Engineer: The target is a UspA domain-containing protein: MARKKNVFVVLKDTKQNQAKLIKETRNYVATNNIEKVYLLKIIDRSEDLGVFNPEAEEIIVTRAESEISKFMNELGQIDCQVEGIVKIGSYHDRIEELAKKFDPEAIIVQSSKLSGIKRIFLGNTASDVINNAHCPVIVVGS

The starting minibinder is: NRKRLLRKAKKANKKFEKALKILIKMFRETKNSDPELADSIFEALRKVNGAVFMTYKIIEDLQ

A model of the two together, with the target as the first chain:
């Protein structure tokens, strides 16, 4: 039984216009016969440690879930399953973990200094690590 | 001087915690009635929560 053909779409931290990301997601799904889209919201905390204020963390997570829901609504009807995922931690580690679990065909992010995958690239890049020879990162212009 | 820095870090952390509690209250009071203002408050809340976390890390490093 084959795994669903899937793609990751990484949502931004900011309220930047997401029209290009939505358009690219629809196009990629249709062109590549994608069966499932994972909408990822990574709440970047460089060290994956405990909660210092649970009420603040709940508010932040709830907002991330709302941002995913808004993106789903704006994405509208597409011929595939869509699932939202919220993770807290470093972008690199969380995306690598999810990529190992779901084996996506690609990871789609919107450019503004790669805010979805915000790494300082000195030689070996976060893109190289995320790909790990298994999937490309598609950068959508602002 | 690490002892002095530790006291300053604890003071800064305590001030950030107090500010965070205020911002949480402000966010909850405005979330439904003034969403644009609540968005601005949320951004401040998120950043101050990060500062609470980072100053705890500084305290841990100084001990």
């Amino acid at each position: 039984m084959a795994r669903k053909k899937n793609v990751f779409v990484v949502l931004k931290d900011t309220k930047q216009n997401q029209a290009k990301l939505i358009k690219e997601t629809r196009n990629y799904v249709a062109t590549n016969n994608i069966e499932k889209v994972y909408l990822l919201k990574i709440i970047d905390r460089s060290e994956d440690l405990g909660v210092f204020n649970p009420e603040a963390e709940e508010i932040i997570v709830t907002r991330a879930e709302s941002e995913i829901s808004k993106f789903m609504n704006e994405l509208g009807q597409i011929d595939c399953q869509v699932e939202g995922i919220v993770k807290i931690g470093s972008y690199h580690d969380r995306i690598e973990e999810l990529a190992k679990k779901f084996d996506p065909e690609a990871i789609i992010v919107q450019s503004s200094k790669l805010s979805g995958i915000k790494r300082i690239f000195l030689g070996n890049t976060a893109s190289d690590v995320i790909n790990n020879a298994h999937c490309p990162v598609i950068v959508v212009g602002s | 001087n690490r002892k002095r820095l530790l006291r300053k870090a604890k003071k800064a952390n305590k001030k950030f915690e107090k500010a965070l509690k205020i911002l949480i209250k402000m966010f909850r009071e405005t979330k439904n009635s003034d969403p644009e203002l609540a968005d601005s408050i949320f951004e401040a809340l998120r950043k101050v929560n990060g500062a609470v976390f980072m100053t705890y890390k500084i305290i841990e490093d100084l001990q």

Analyst: All structures and binding changes here are computed predictions, not measurements.

Engineer: Is the binder mutation D39->S predicted to strengthen or weaken binding?

Analyst: Predicted to weaken it, so the start remains the working design. D39 forms a salt bridge with target R63, and the mutant cannot be placed reliably. Neutral serine probably cannot replace that charge pairing.

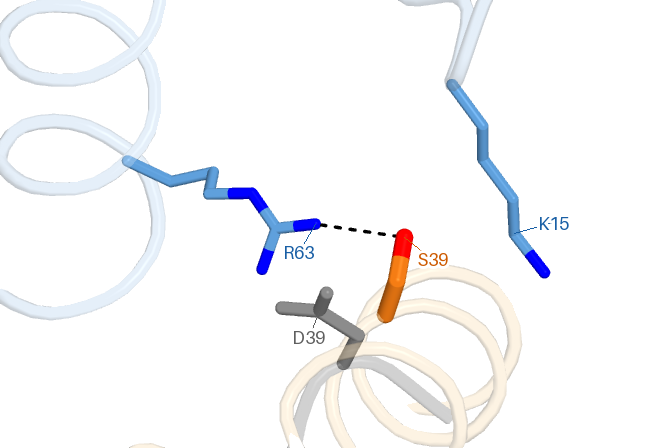
D39->S near target K15 and R63, with the old side chain gray, the new one orange and target residues blue. Only one of the repeated predictions is pictured each time, with dashes for its possible hydrogen bonds; only those that persist from model to model count as bonds in the text.

Engineer: Would E17->D with R28->F bind weaker than the working design, or stronger?

Analyst: Weaker, by prediction. E17 has no lasting contact, but R28 lies against target E55 and pairs with its charge. Losing that pairing is a plausible cause, though the mutations come together and the mutant's placement is uncertain.

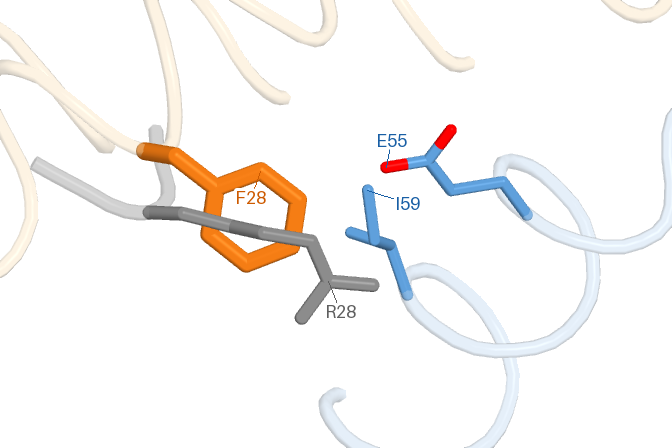
R28->F beside target E55 and I59.

Engineer: Is it true that E60->K would leave binding unaffected?

Analyst: No, predicted binding rises sharply, and this becomes the working design. E60 has no stable partner, and K60 only grazes target L49, while binder V52 gains contact with target F52. Removing a negative charge may help this end of the helix settle, but the contacts hardly explain so large a gain.

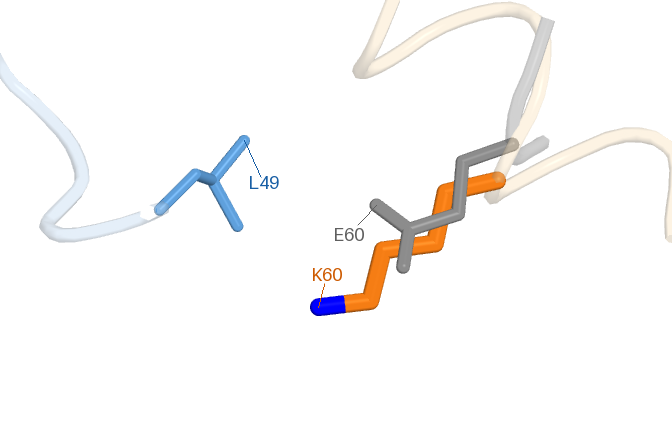
E60->K beside target L49.

Engineer: Is I24->Y with V52->L an upgrade or a downgrade?

Analyst: A large predicted downgrade, with no dependable binding position. I24 nestles against target E55, A56 and I59, and V52 against target F52. Both replacements are bigger, so either could crowd a close fit.

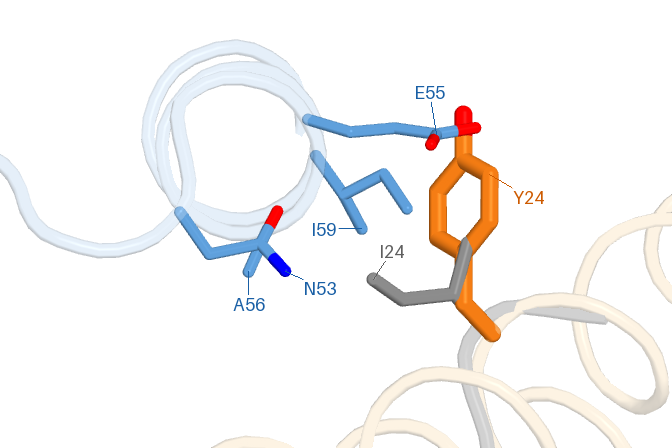
I24->Y, overlaid on the earlier pose, with target N53, E55, A56 and I59.

Engineer: What's the likely effect of F27->Y, L45->Q, Y56->W and K60->Q together?

Analyst: A large loss in predicted binding, leaving the complex uncertain. Beforehand, F27 meets target I59, Y56 meets target F52, K60 brushes target L49, and L45 covers target A56, I59 and I60. Polar glutamine on that greasy patch is a suspect, but no mutation is isolated.

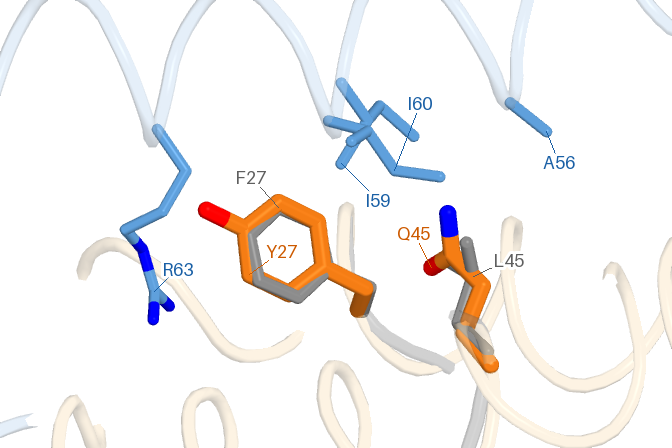
L45->Q and F27->Y, overlaid on the earlier pose, with target A56, I59, I60 and R63.

Engineer: Is F42->E predicted to strengthen or weaken binding?

Analyst: Predicted to weaken it greatly. F42 rests on target I59, I60 and R63, and the mutant finds no convincing fit. Glutamate could in principle pair with the arginine, but probably makes a poor cover for the isoleucines.

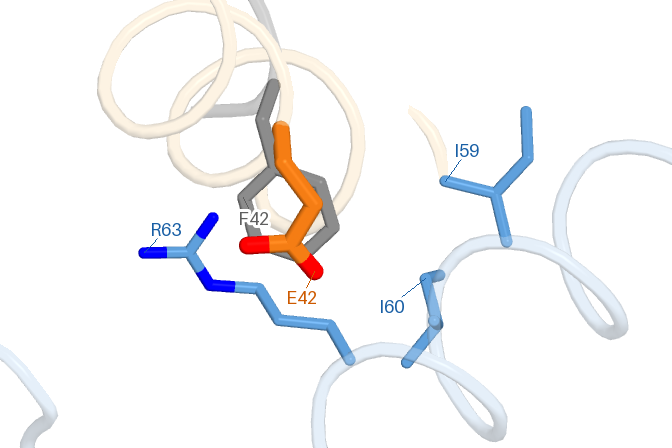
F42->E facing target I59, I60 and R63.

Engineer: Would I24->V with F53->Y bind weaker or stronger?

Analyst: Stronger, the prediction says, and both are carried forward. V24 keeps isoleucine's contacts with target E55, A56 and I59. Y53 still sits against target R45, L49 and F52, and adds hydrogen bonds to target R45 and the G50 backbone. The new hydroxyl may be responsible, though valine could contribute.

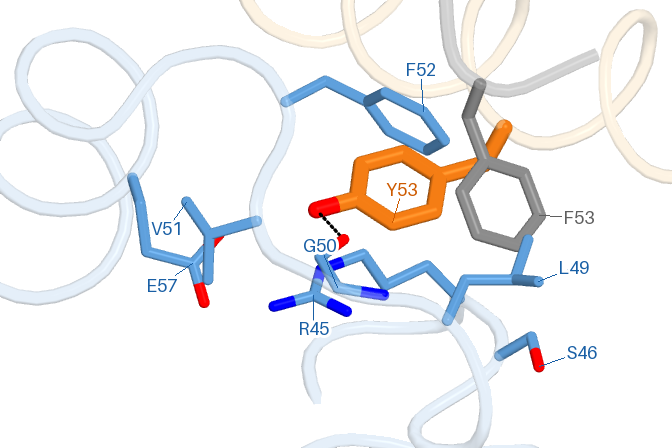
F53->Y among target R45, L49, G50 and F52.

Engineer: Would K21->D with N49->D leave binding unaffected?

Analyst: Yes, predicted binding is essentially unaffected, and neither is kept. Position 21 goes from skimming target N53 to hydrogen bonding with it. D49 stays on target I60 and adds a salt bridge to target R45, but binder L45 loses target A56. That loss, or the cost of stripping water from the aspartates, may offset the new bonds.

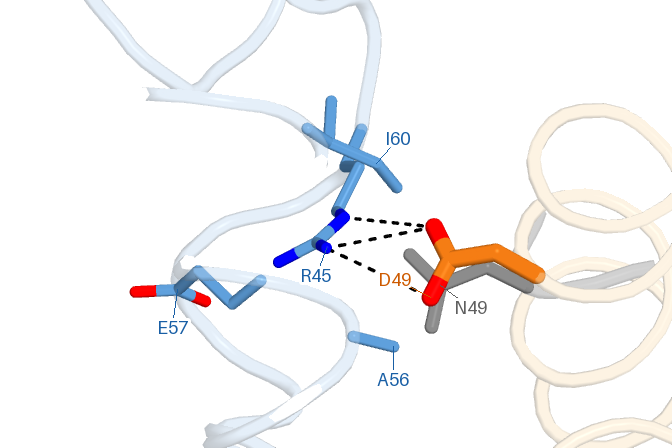
N49->D near target R45 and I60.

Engineer: Is R46->F an upgrade or a downgrade?

Analyst: Neither; it is a predicted sideways move and is not retained. Phenylalanine leans on target I60, which arginine scarcely reaches, while binder R28 stops resting against target E55. The changes may cancel.

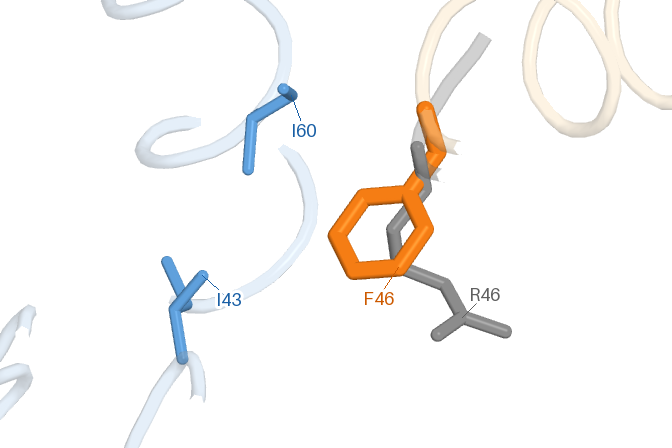
R46->F near target I43 and I60.

Engineer: What's the likely effect of K21->Q, E43->M, N49->S and Y53->R?

Analyst: A loss in binding is expected. Position 21 still brushes target N53, position 43 loses its faint touch on target T14 and K15, and position 49 loosens from target I60. R53 forms a salt bridge with target E57 but sits near positive target R45, so repulsion may contribute.

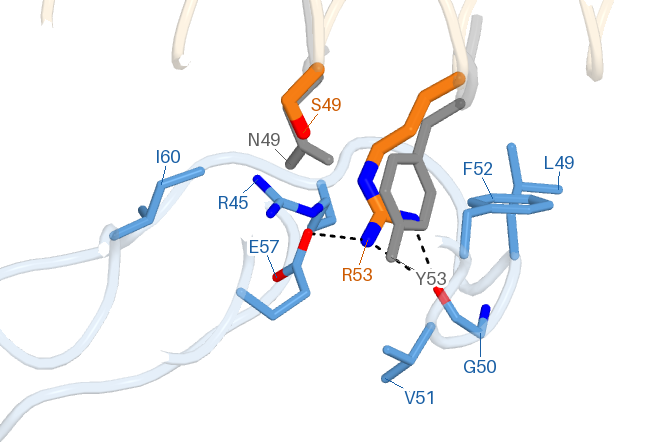
Y53->R and N49->S with target R45, F52, E57 and I60.

Engineer: Are K21->N, F27->W, F42->V and Y53->F together predicted to strengthen or weaken binding?

Analyst: Predicted to weaken it severely. N21 gains a hydrogen bond to target N53, and W27 stays on target I59. However, F53 lacks tyrosine's hydrogen bonds, V42 no longer reaches target I60, and binder L45 loses target A56 and I60. A thinner hydrophobic core is probably part of the cost.

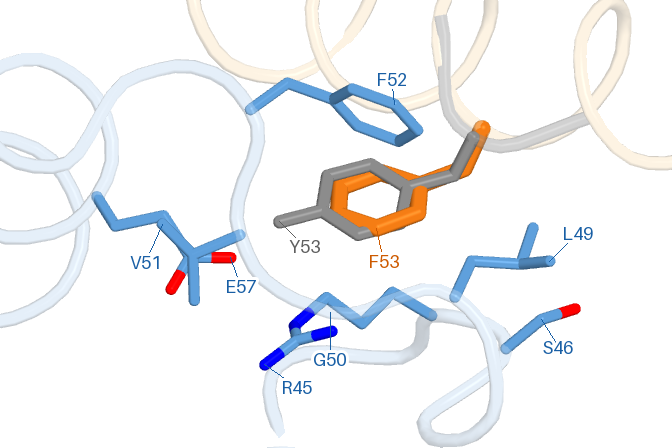
Y53->F among target R45, L49, G50 and F52.

Engineer: Would L45->S bind weaker or stronger?

Analyst: Much weaker, as modelled, with no trustworthy arrangement of the pair. Leucine spans target A56, I59 and I60, and small, polar serine presumably leaves a hollow over those nonpolar side chains.

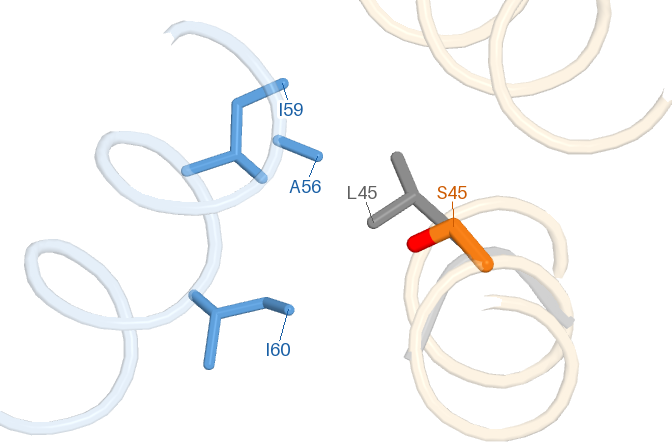
L45->S, overlaid on the earlier pose, with target A56, I59 and I60.

Engineer: Is it true that F27->A with F42->W would leave binding unaffected?

Analyst: No, predicted binding drops steeply. A27 hardly reaches target I59, and W42 keeps target R63 but loses target I59 and I60. Enlarging one side chain apparently does not compensate for shrinking the other.

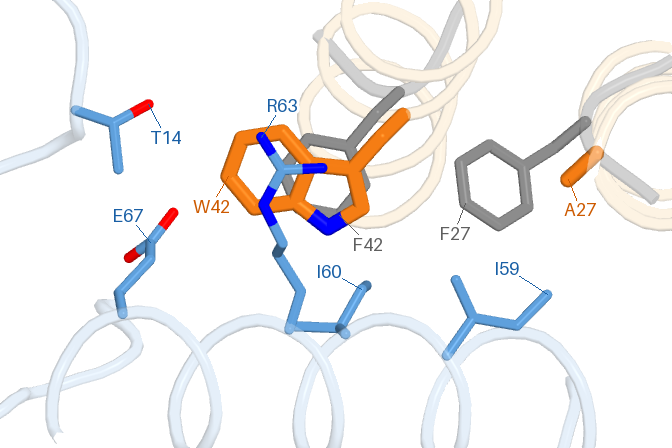
F42->W and F27->A with target I59, I60 and R63.

Engineer: Is Y53->K an upgrade or a downgrade?

Analyst: A predicted downgrade. Lysine keeps target F52 and pairs with target E57, which also gains a hydrogen bond from binder N49. But tyrosine's hydrogen bonds vanish, binder positions 53 and 56 lose target L49, and a positive charge lands near target R45. As with arginine, the salt bridge seems insufficient repayment.

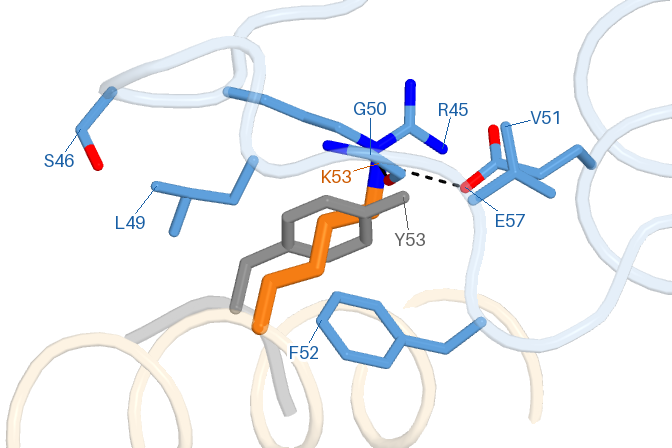
Y53->K among target R45, L49, F52 and E57.

Engineer: What's the likely effect of L20->N, K21->T, V24->L and F27->E?

Analyst: A heavy loss in computed binding, with the mutant's position unresolved. In the working design, L20, V24 and F27 line the target from N53 to I59, while K21 only skims N53. Making positions 20 and 27 polar probably spoils that nonpolar strip, though the effects cannot be separated.

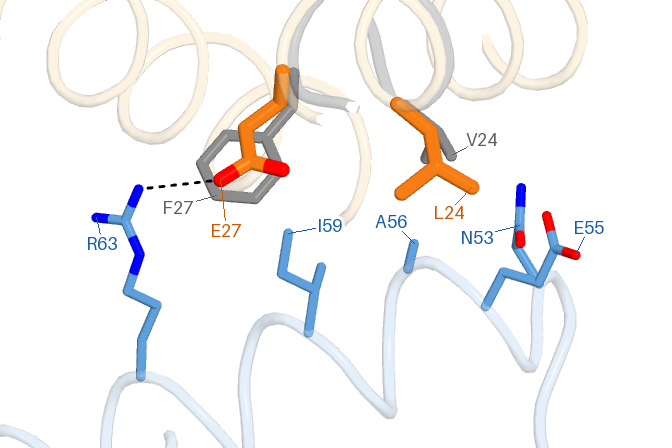
V24->L and F27->E with target N53, E55, A56 and I59.

Engineer: Is K60->L predicted to strengthen or weaken binding?

Analyst: Neither; predicted binding stays about the same, and K60 remains. Lysine by now rests against target L49, which leucine touches only lightly. This suggests the earlier gain owes more to removing glutamate than to adding a positive charge.

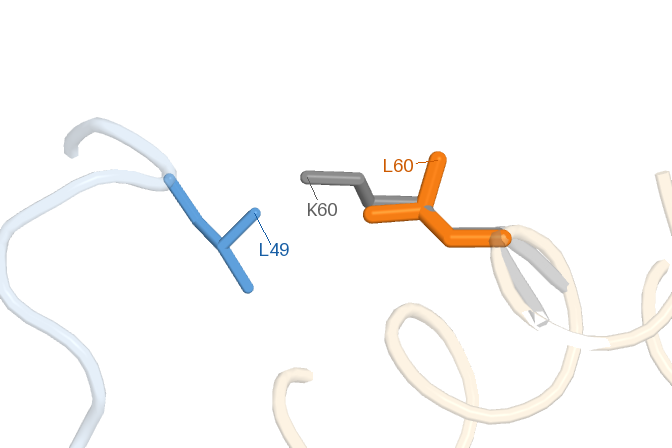
K60->L beside target L49, with the old binder overlaid on the new pose.

Engineer: Would R46->F, N49->D, M54->K and Y56->A together bind weaker or stronger?

Analyst: Stronger, by prediction, and all join the working design. Where arginine grazes target I60, F46 lies across target I43, R45 and I60, with a backbone hydrogen bond to R45. D49 keeps target I60 and pairs with target R45. Position 54 still has no steady contact. Binder A56 holds target F52 but not L49, and binder Y53 loses target L49 and its hydrogen bond to target R45. F46 and D49 bring no gain in separate earlier mutants, so they may cooperate, or the other mutations may matter.

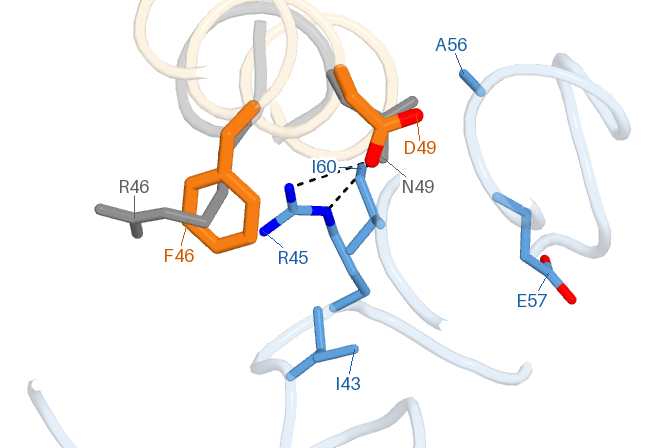
R46->F and N49->D with target I43, R45 and I60.

Engineer: Would F46->W leave binding unaffected?

Analyst: No, predicted binding falls a long way. Tryptophan keeps target I60 but loses target I43 and R45, including the backbone hydrogen bond, although binder Y53 regains target L49. The larger ring probably cannot fit where phenylalanine does.

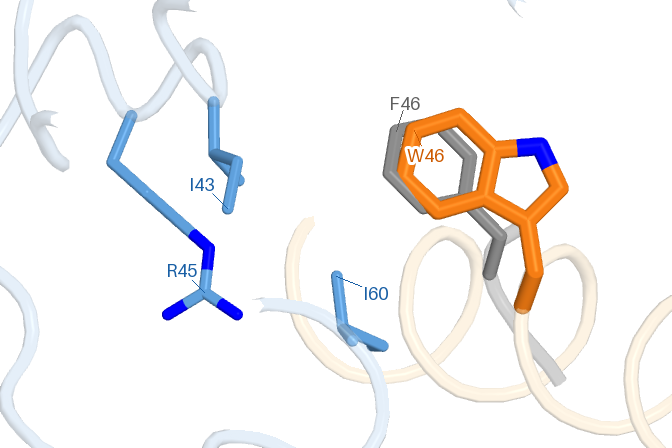
F46->W near target I43, R45 and I60.

Engineer: Is R28->K with L45->V an upgrade or a downgrade?

Analyst: A downgrade in predicted binding. Position 28 trades its current salt bridge with target E58 for one with target E55. V45 loses target I59 and only brushes target A56 and I60, while binder F46 slips off target I43 and R45. Valine's shorter reach is the likelier cause, though it is not isolated.

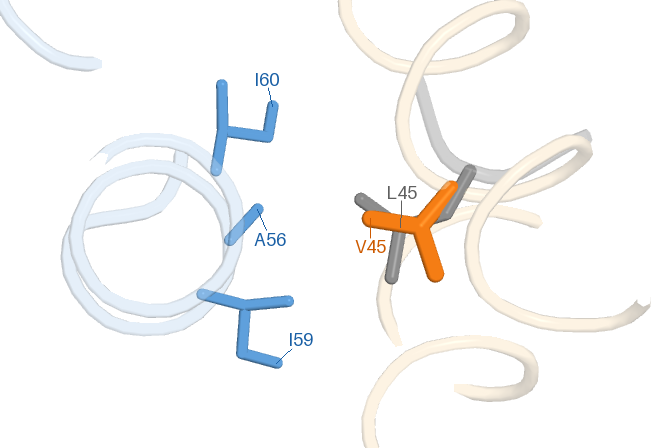
L45->V facing target A56, I59 and I60.

Engineer: Which design is best overall?

Analyst: The one carrying I24->V, R46->F, N49->D, F53->Y, M54->K, Y56->A and E60->K. It is predicted to bind far better than the start, with a confidently modelled interface. Its sequence is: NRKRLLRKAKKANKKFEKALKILVKMFRETKNSDPELADSIFEALFKVDGAVYKTAKIIKDLQ

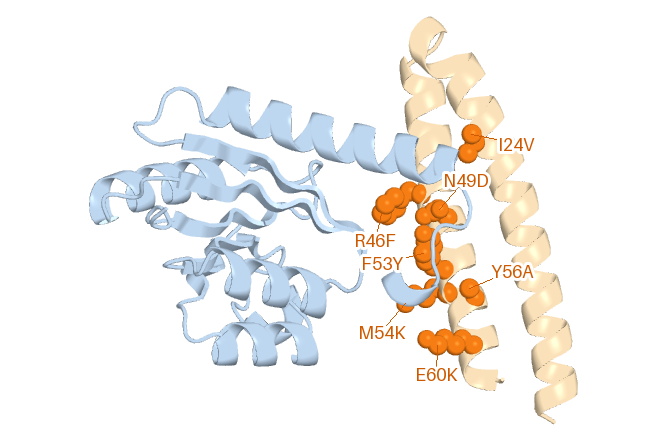
The final complex, with the target pale blue, the binder pale orange and side chains that differ from the start as orange spheres.

Engineer: What does this target want from a binder?

Analyst: The predictions favor a closely fitted nonpolar cover over target A56, I59 and I60, supplied by L20, V24 and F27 on the binder's first helix and F42 and L45 on its second. Binder F46 extends it to target I43. At the target loop, they favor binder D49 opposite target R45 in the company of F46, and tyrosine at binder 53 for target F52 and the G50 backbone. Small binder V52 and A56 also meet target F52. Around the edge, binder D39 and R28 complement target R63 and E58.

They disfavor polar or shorter side chains at binder 42 and 45, tryptophan at 46, a positive charge at 53 and glutamate at 60. Some of these preferences rest on combined mutations, but throughout, an added salt bridge or hydrogen bond seems to count for little if the nonpolar core loosens.